Target, the arabinose operon regulatory protein from Enterobacterales: MEKYLLPEHMLHFGLNIYQFGHEACAPAHTFGPAVRQHYLLHYVLAGKGSLLSEQGRWDISAGEVFLIFPHQITTYSADKKKPWEYMWLEVDGLIAQRTFELCGLNRETPVWTAALPRGHQALEEVWKLLIAEDADRPIKLAGLTCLLFDALISGGKNSAIPTSNDNKQLDHAIAFIERNYQNPIGVSDIANHCRIDRSYLSRMFQKALGVGPKQYLLRTRMNMAKNLLQDASLPIKVIAYSVGYNDQLHFSRAFKQHFDLPPTEWRKRYPPNSDCIEL

Starting design, a 93-residue minibinder: GDEEIKDEFKKLLKNLEDDDDAQIELIRIIRKVYQQGNEELADLLEKAIKEYIKKVKDDDEESSKMARSWLRLVKAIRDRIRDRRRDRDRRDR

Co-folded model of the target and the binder:
């Protein structure tokens, strides 16, 4: 069973939901090798299977989650004897990205395991509510997805260890970026808002997120621009200003550098519901 | 060079169904070809997969499905390399 969200232009609060569903797979059923543009998250209800990527191979069993990353070549396969049954969710946006980072999920560690016995039960309950929901309820689906993300963060074995000051400052910096990316801000503005120096900000971002604050800001702007491009009625100039650029030429160069296509060509080549491969 | 990579790719294709290490190494080769922007090598890999598909028995449906999945991936990568070359050529003039 497979459900897709429509329409393409619903409100985005840093969380995009593309599809979700449920399947009891046949023995040895294999998907891939394939690449997709968004995060794809699977919770294994029963049975087992495996995930393959450039980074390795992982066996996944009931109560665990595996995450497929945007632009990653992966193959996943149901076990020959005890094929998995799973629920899935395809998402993108800053809330999804941050959630998976807080869960300790990355390309080298794509499997989530509960920290405590039965610690997966809250996650399973929320996911079942999500997949039972109609695809035409985008606000409710977003709420259920946030509850699902909270269950991942709070219940995961590898979730970020709270460090009182660094976690608060990182959250403060990220919140500032999310509220202000559309304004002409830079790394100095982020550091000043948090009352820390640029070197400390950069180390904090690198340690927690694997990227610096400048790259995080750029990624934030580019992802929002990509989403806005799905609305054909928005001129490129308007999109540029909406994501923090003060002229269209600088925006188009940055977009092209990030996505390897100018915004105008992106819109033509990737209309709503199309995929782009970037490896 | 490119001929060594192609020959390694062909060897790995023969072990595809029963060897996870072979699949991982195929992924690494394709990633390397994409990173290098080597359209010519991507074309060679596509041809190698097409030849492999012709040799797979008709009644071996799982091998045929898997090989076709690899073909779709290599075609998509080759197309993306071509798109990146065309975009750079337009901008560098």
């Amino acid at each position: 069973m497979e459900k897709y969200l429509l329409p393409e232009h619903m409100l985005h609060f840093g969380l995009n939901i593309y599809q979700f569903g449920h399947e009891a797979c046949a023995p040895a059923h294999t998907f891939g090798p394939a690449v997709r543009q968004h995060y794809l998250l699977h919770y294994v209800l029963a049975g087992k299977g495996s995930l393959l990527s450039e980074q390795g191979r992982w066996d996944i069993s009931a109560g665990e989650v595996f995450l497929i990353f945007p632009h990653q070549i992966t193959t996943y396969s149901a076990d020959k004897k005890k094929p998995w049954e799973y629920m899935w969710l395809e998402v993108d946006g800053l809330i999804a990205q941050r959630t998976f980072e807080l869960c300790g999920l990355n390309r080298e560690t794509p499997v989530w395991t509960a920290a405590l016995p039965r610690g997966h039960q809250a996650l399973e309950e929320v996911w079942k509510l999500l997949i039972a929901e109609d695809a035409d309820r985008p606000i409710k689906l977003a709420g259920l997805t946030c509850l699902l993300f909270d269950a991942l963060i709070s219940g995961g074995k590898n979730s970020a260890i709270p460090t009182s000051n660094d976690n608060k400052q990182l959250d403060h910096a990220i919140a500032f970026i999310e509220r202000n990316y559309q304004n002409p801000i830079g790394v100095s503005d982020i550091a000043n808002h948090c009352r820390i120096d640029r070197s400390y900000l950069s180390r904090m971002f690198q340690k927690a997120l694997g990227v610096g604050p400048k790259q995080y800001l750029l990624r934030t702007r580019m992802n929002m621009a990509k989403n806005l491009l799905q609305d054909a009625s928005l001129p490129i100039k308007v999109i540029a200003y909406s994501v923090g650029y003060n002229d269209q030429l600088h925006f188009s160069r940055a977009f092209k550098q990030h996505f390897d296509l100018p915004p105008t060509e992106w819109r033509k080549r990737y209309p709503p519901n199309s995929d782009c491969i970037e490896l | 060079g490119d001929e060594e990579i192609k020959d390694e790719f062909k060897k790995l294709l023969k072990n595809l169904e029963d060897d996870d290490d072979a699949q991982i190494e195929l992924i690494r080769i394709i990633r390397k070809v994409y990173q290098q922007g080597n359209e010519e090598l991507a074309d060679l890999l596509e041809k190698a997969i097409k030849e492999y598909i012709k040799k797979v028995k008709d009644d071996d449906e799982e091998s045929s499905k898997m090989a076709r999945s690899w073909l779709r991936l290599v075609k998509a990568i080759r197309d993306r390399i071509r798109d990146r070359r065309r975009d750079r050529d337009r901008r560098d003039r």

In the starting model, binder helix 2 lay against target Leu52 to Arg57 and Ile73. Helix 4 covered target Pro33 and extended to the target's C-terminal region, between Lys256 and Leu279. All structures and outcomes here were computed, and none was checked by experiment. Each mutant carried one binder mutation and was compared with the parent sequence, the best design up to that point.

The I27V mutation, in helix 2, gave a far lower predicted affinity. Binder Ile27 had rested against target Ser53, Glu54 and Ile73, whereas the mutant could not be placed reliably on the target. Valine is only one carbon smaller, which suggested that this spot needed the full reach of isoleucine.

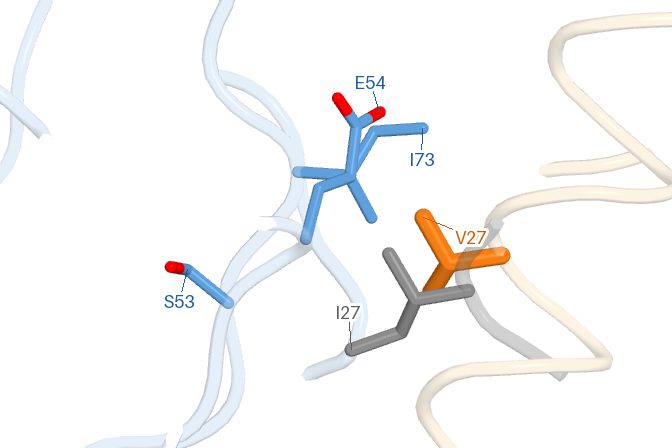
I27V near target Ser53, Glu54 and Ile73, with the old side chain gray, the new one orange and target residues blue. Each close-up shows one of several predicted models, with close polar atoms joined by dashes; only those that persist from model to model count as bonds in the text.

R31M, a turn along the helix, scored below the parent sequence. Methionine still touched target Glu54 and traded target Leu279 for Ile73, but could not keep arginine's salt bridge to Glu54. Binder Arg80 also lost its hydrogen bonds to the target backbone. Giving up a polar interaction without supplying another probably contributed.

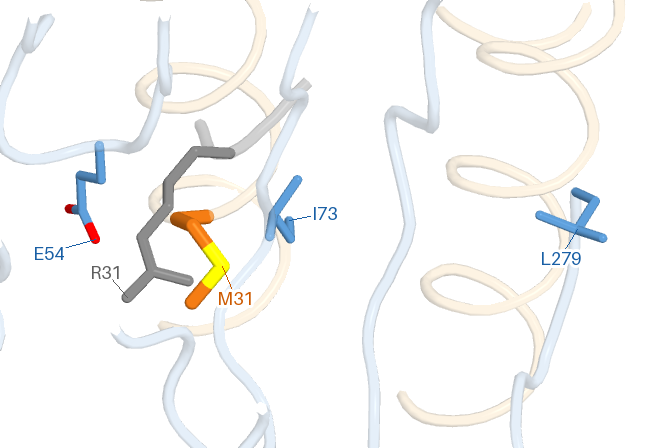
R31M with target Glu54, Ile73 and Leu279.

For I24R, also in helix 2, the predicted effect was negative. Arginine retained isoleucine's contacts with target Leu52 and Gly56 and hydrogen-bonded to the Glu54 backbone. Binder Arg28 lost its own bond to that backbone, forming a salt bridge with Glu54 instead, and binder Arg80 lost its backbone partners. The new bond thus seemed to displace an existing one.

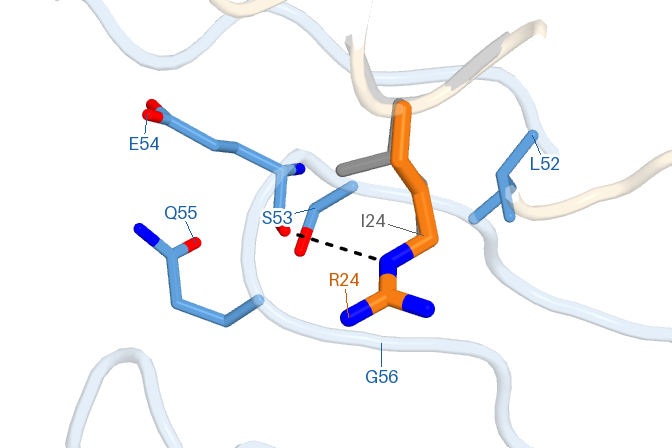
I24R with target Leu52 to Gly56, the old binder overlaid on the new pose.

In helix 4, I77T lowered the predicted affinity. Isoleucine had lain against target Ile277 and Leu279, and the smaller, polar threonine reached only Leu279. The salt bridge from binder Arg84 to target Asp260 also disappeared.

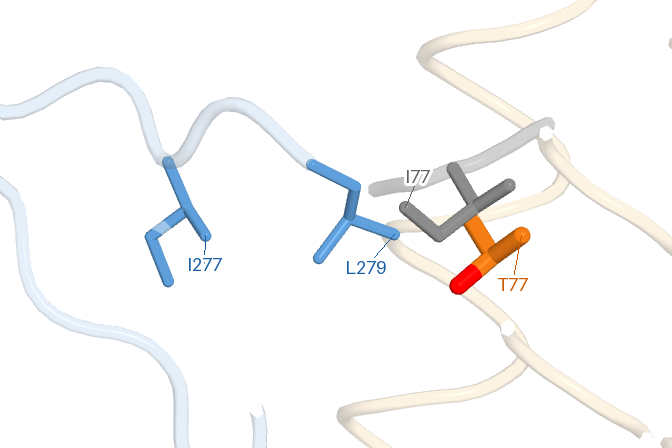
I77T beside target Ile277 and Leu279.

The I77M mutant scored about level with the parent sequence. Methionine held no lasting target contact, so packing at this position was evidently dispensable. Binder Arg80 lost its bond to the target Ile277 backbone, but binder Arg31 gained one to the target His71 backbone, and binder Asp87 formed a salt bridge with target Lys256. These gains may have offset the losses.

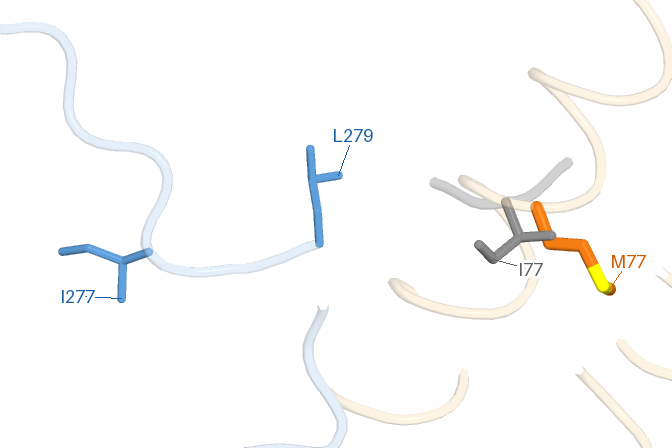
I77M beside target Ile277 and Leu279.

W70Y, in helix 4, raised the predicted affinity and was carried forward. Tryptophan and tyrosine both lay against target Pro33, a common pairing of an aromatic ring with proline. Binder Arg31 gained a hydrogen bond to the target His71 backbone, while binder Arg80 lost its bond to target Ile277. The same exchange had accompanied the neutral I77M, so the contacts did not clearly explain the gain.

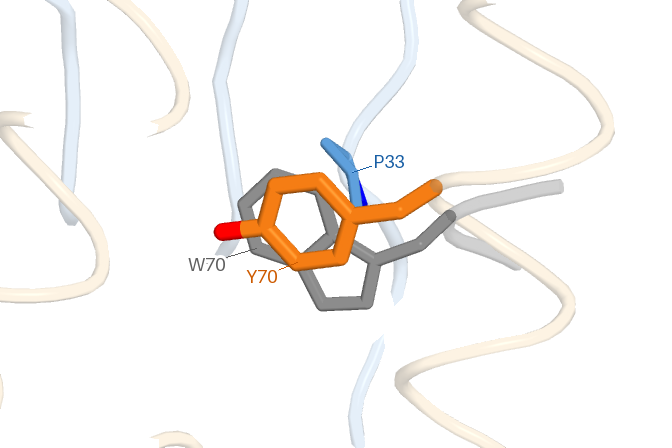
W70Y next to target Pro33.

On this new parent sequence, S69A had an essentially neutral predicted effect. Alanine preserved this helix 4 contact with target Pro33 but lacked the hydroxyl with which serine had bonded to the target Gly32 backbone. That bond apparently contributed little, or alanine's preference for helices made up for it.

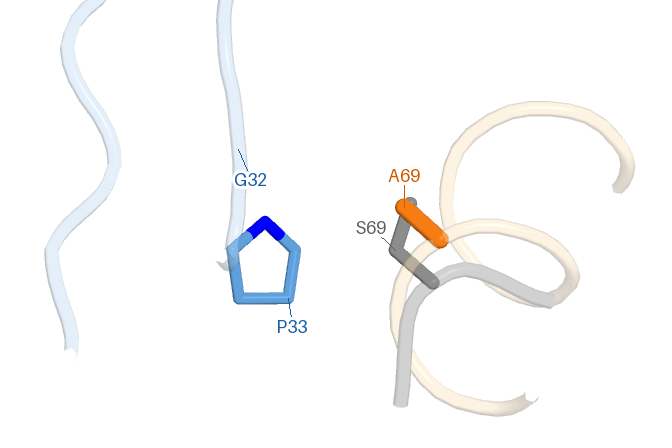
S69A with target Gly32 and Pro33.

Further along helix 4, R80I scored below the parent sequence. Arginine had hydrogen-bonded to target Tyr270, despite lying near the positive target Arg269, whereas isoleucine only grazed target Ile277. Binder Asp83 lost its salt bridge to Arg269, and binder Leu73 lost contact with target Pro33. These losses seemed to outweigh any relief of charge repulsion.

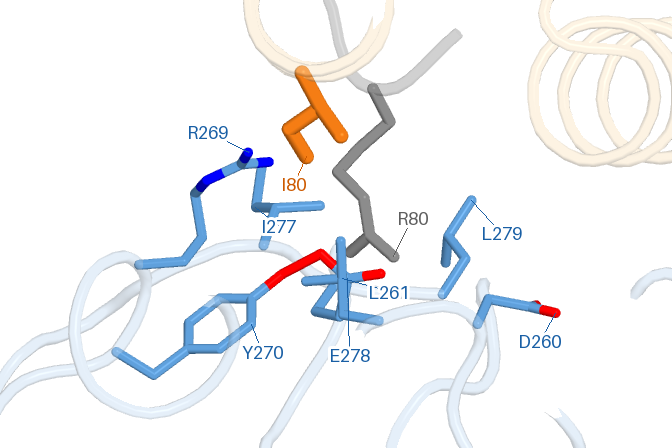
R80I among target residues including Arg269, Tyr270 and Ile277.

Predicted affinity was about unchanged by R91E, near the binder's C-terminus. The charge reversal removed a potentially repulsive approach to target Lys256, but glutamate found no stable partner. This end of the helix probably mattered little to the interface.

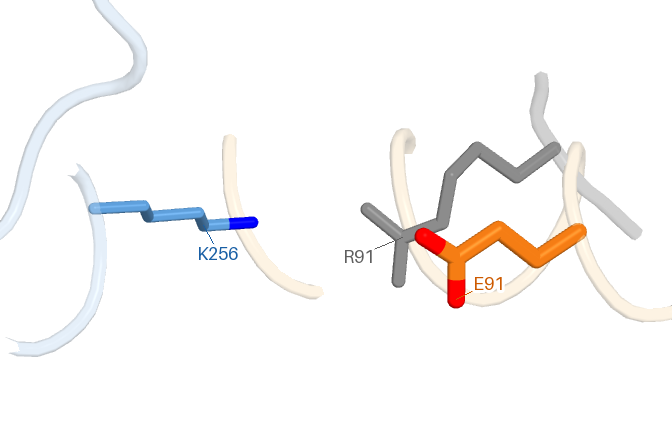
R91E near target Lys256.

Y34L, in helix 2, had a negative predicted effect. In the parent sequence, the tyrosine leaned on target Asp260 and hydrogen-bonded to it. Leucine touched target Leu279 instead, and this nonpolar contact appeared to be a poor substitute for a ring bearing a hydroxyl.

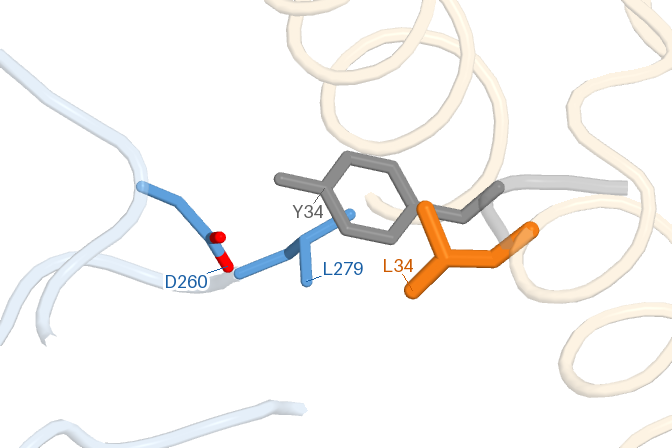
Y34L with target Asp260 and Leu279.

With R80M, the predicted affinity was lower. Methionine is long and flexible like arginine, yet it lost the hydrogen bond to target Tyr270 and settled against no target residue. Together with R80I, this suggested that arginine's polar tip was the useful part.

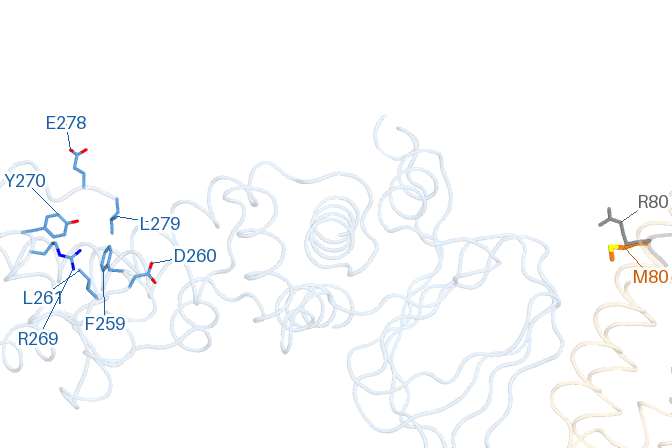
R80M among target residues including Asp260, Arg269 and Tyr270.

The Y34T mutant scored below the parent sequence. Threonine has a hydroxyl but was presumably too short to reach target Asp260, and it made no persistent contact. Hydrogen bonds from binder Arg31 to target His71 and from binder Arg80 to target Tyr270 were also lost. New packing elsewhere, on target Ile73 and Val35, evidently did not compensate.

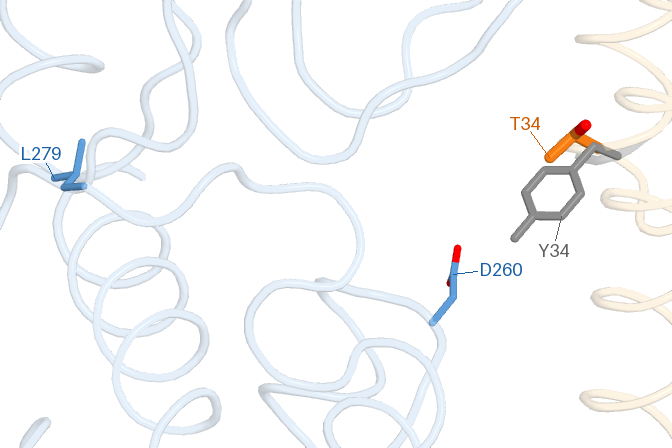
Y34T with target Asp260 and Leu279.

The predicted effect of S69L was strongly negative. The binder shifted, and leucine met target Leu279 in place of serine's partners, Gly32 and Pro33. Because alanine had been tolerated, excess bulk beside this target loop was a likelier cause than the missing hydrogen bond.

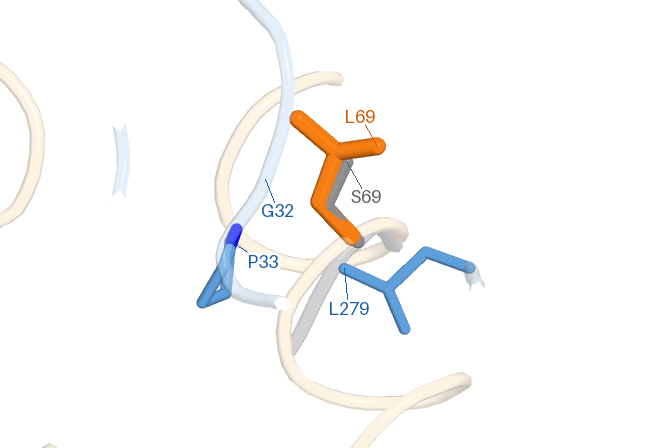
S69L with target Gly32, Pro33 and Leu279, the old binder overlaid on the new pose.

R31Q scored above the parent sequence and was retained alongside W70Y. Glutamine gave up the salt bridge to target Glu54 but stayed against Glu54 and Ile73, kept the hydrogen bond to the target His71 backbone and added one to the target Ile73 backbone. Its amide can both donate and accept hydrogen bonds, which may explain why it fared differently from methionine. The pose also shifted: binder Ile30 met target Ile73, binder Tyr34 bonded to target His71, and binder Arg80 left target Arg269 and Tyr270. This rearrangement may have supplied part of the gain.

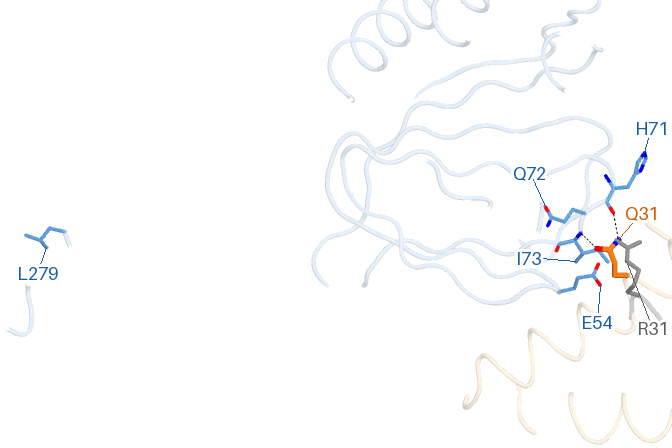
R31Q with target Glu54, His71, Gln72, Ile73 and Leu279.

In that background, I24W gave a much lower predicted affinity. Tryptophan kept the contact with target Leu52, lost Gly56 and hydrogen-bonded to the target backbone at Ser53 and Glu54. Meanwhile, binder Asp20 and Gln23 came away from Leu52, and binder Ile27 from Glu54. The large ring probably prevented its neighbors from sitting closely. As with I24R, new hydrogen bonding did not make up for the disturbance.

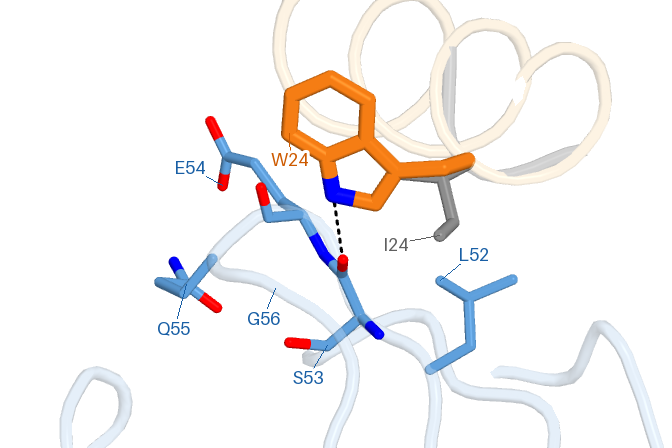
I24W with target Leu52 to Gly56, the old binder overlaid on the new pose.

L73I, in binder helix 4, scored below the parent sequence. Both isomers contacted target Pro33, Ala34, Val35 and Ile73, but the pose moved. Binder Gln31 lost its hydrogen bonds to the target backbone, and binder Tyr34 its bond to target His71. Branching closer to the main chain may have altered how the helices sat, misaligning these polar groups.

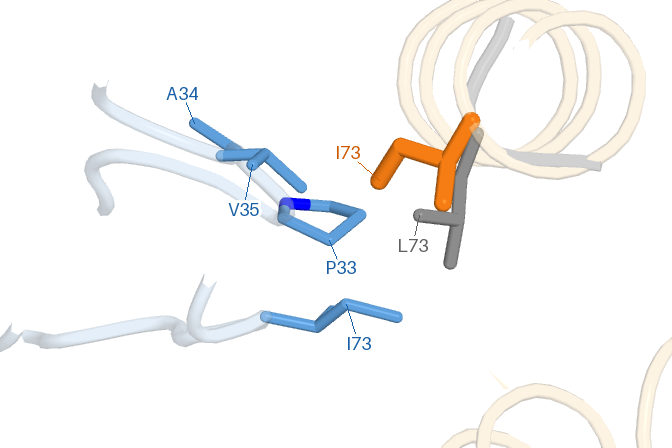
Binder L73I with target Pro33, Ala34, Val35 and Ile73, the old binder overlaid on the new pose.

The best design combined W70Y and R31Q. It scored above the starting design, and its interface was predicted with confidence.

Final sequence: GDEEIKDEFKKLLKNLEDDDDAQIELIRIIQKVYQQGNEELADLLEKAIKEYIKKVKDDDEESSKMARSYLRLVKAIRDRIRDRRRDRDRRDR

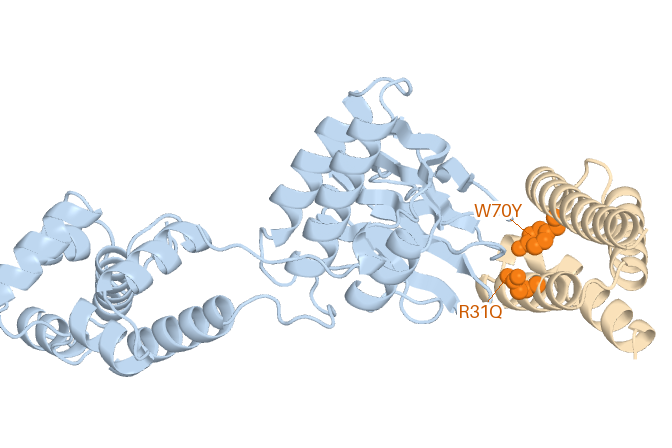
The final complex, with the target pale blue, the binder pale orange and the W70Y and R31Q side chains as orange spheres.

Overall, the predictions favored closely fitted aliphatic side chains at the center of the interface: binder Ile24 against target Leu52 and Gly56, binder Ile27 against target Ser53, Glu54 and Ile73, and binder Leu73 against target Pro33 to Val35. Around these, they preferred glutamine at binder position 31 to engage the target backbone, tyrosine at 34 for a long polar reach, tyrosine at 70 over target Pro33, and a small residue at 69. Arginine was preferred to nonpolar residues at binder position 80, although 34, 69, 70 and 80 were varied only before the R31Q shift. In the final model, binder Tyr34 bonded to target His71 and binder Arg80 to the target Val35 backbone, and the target's C-terminal region was no longer part of the site. Binder Asp20, paired with target Arg57, and binder Arg28, bonded to the target Glu54 backbone, were never varied.

The predictions argued most strongly against shortening binder residue 27 or adding bulk at 24 or 69. They also disfavored altered branching at 73, threonine at 34 or 77, and replacing the hydrogen-bonding side chains at 31, 34 or 80 with hydrophobic ones.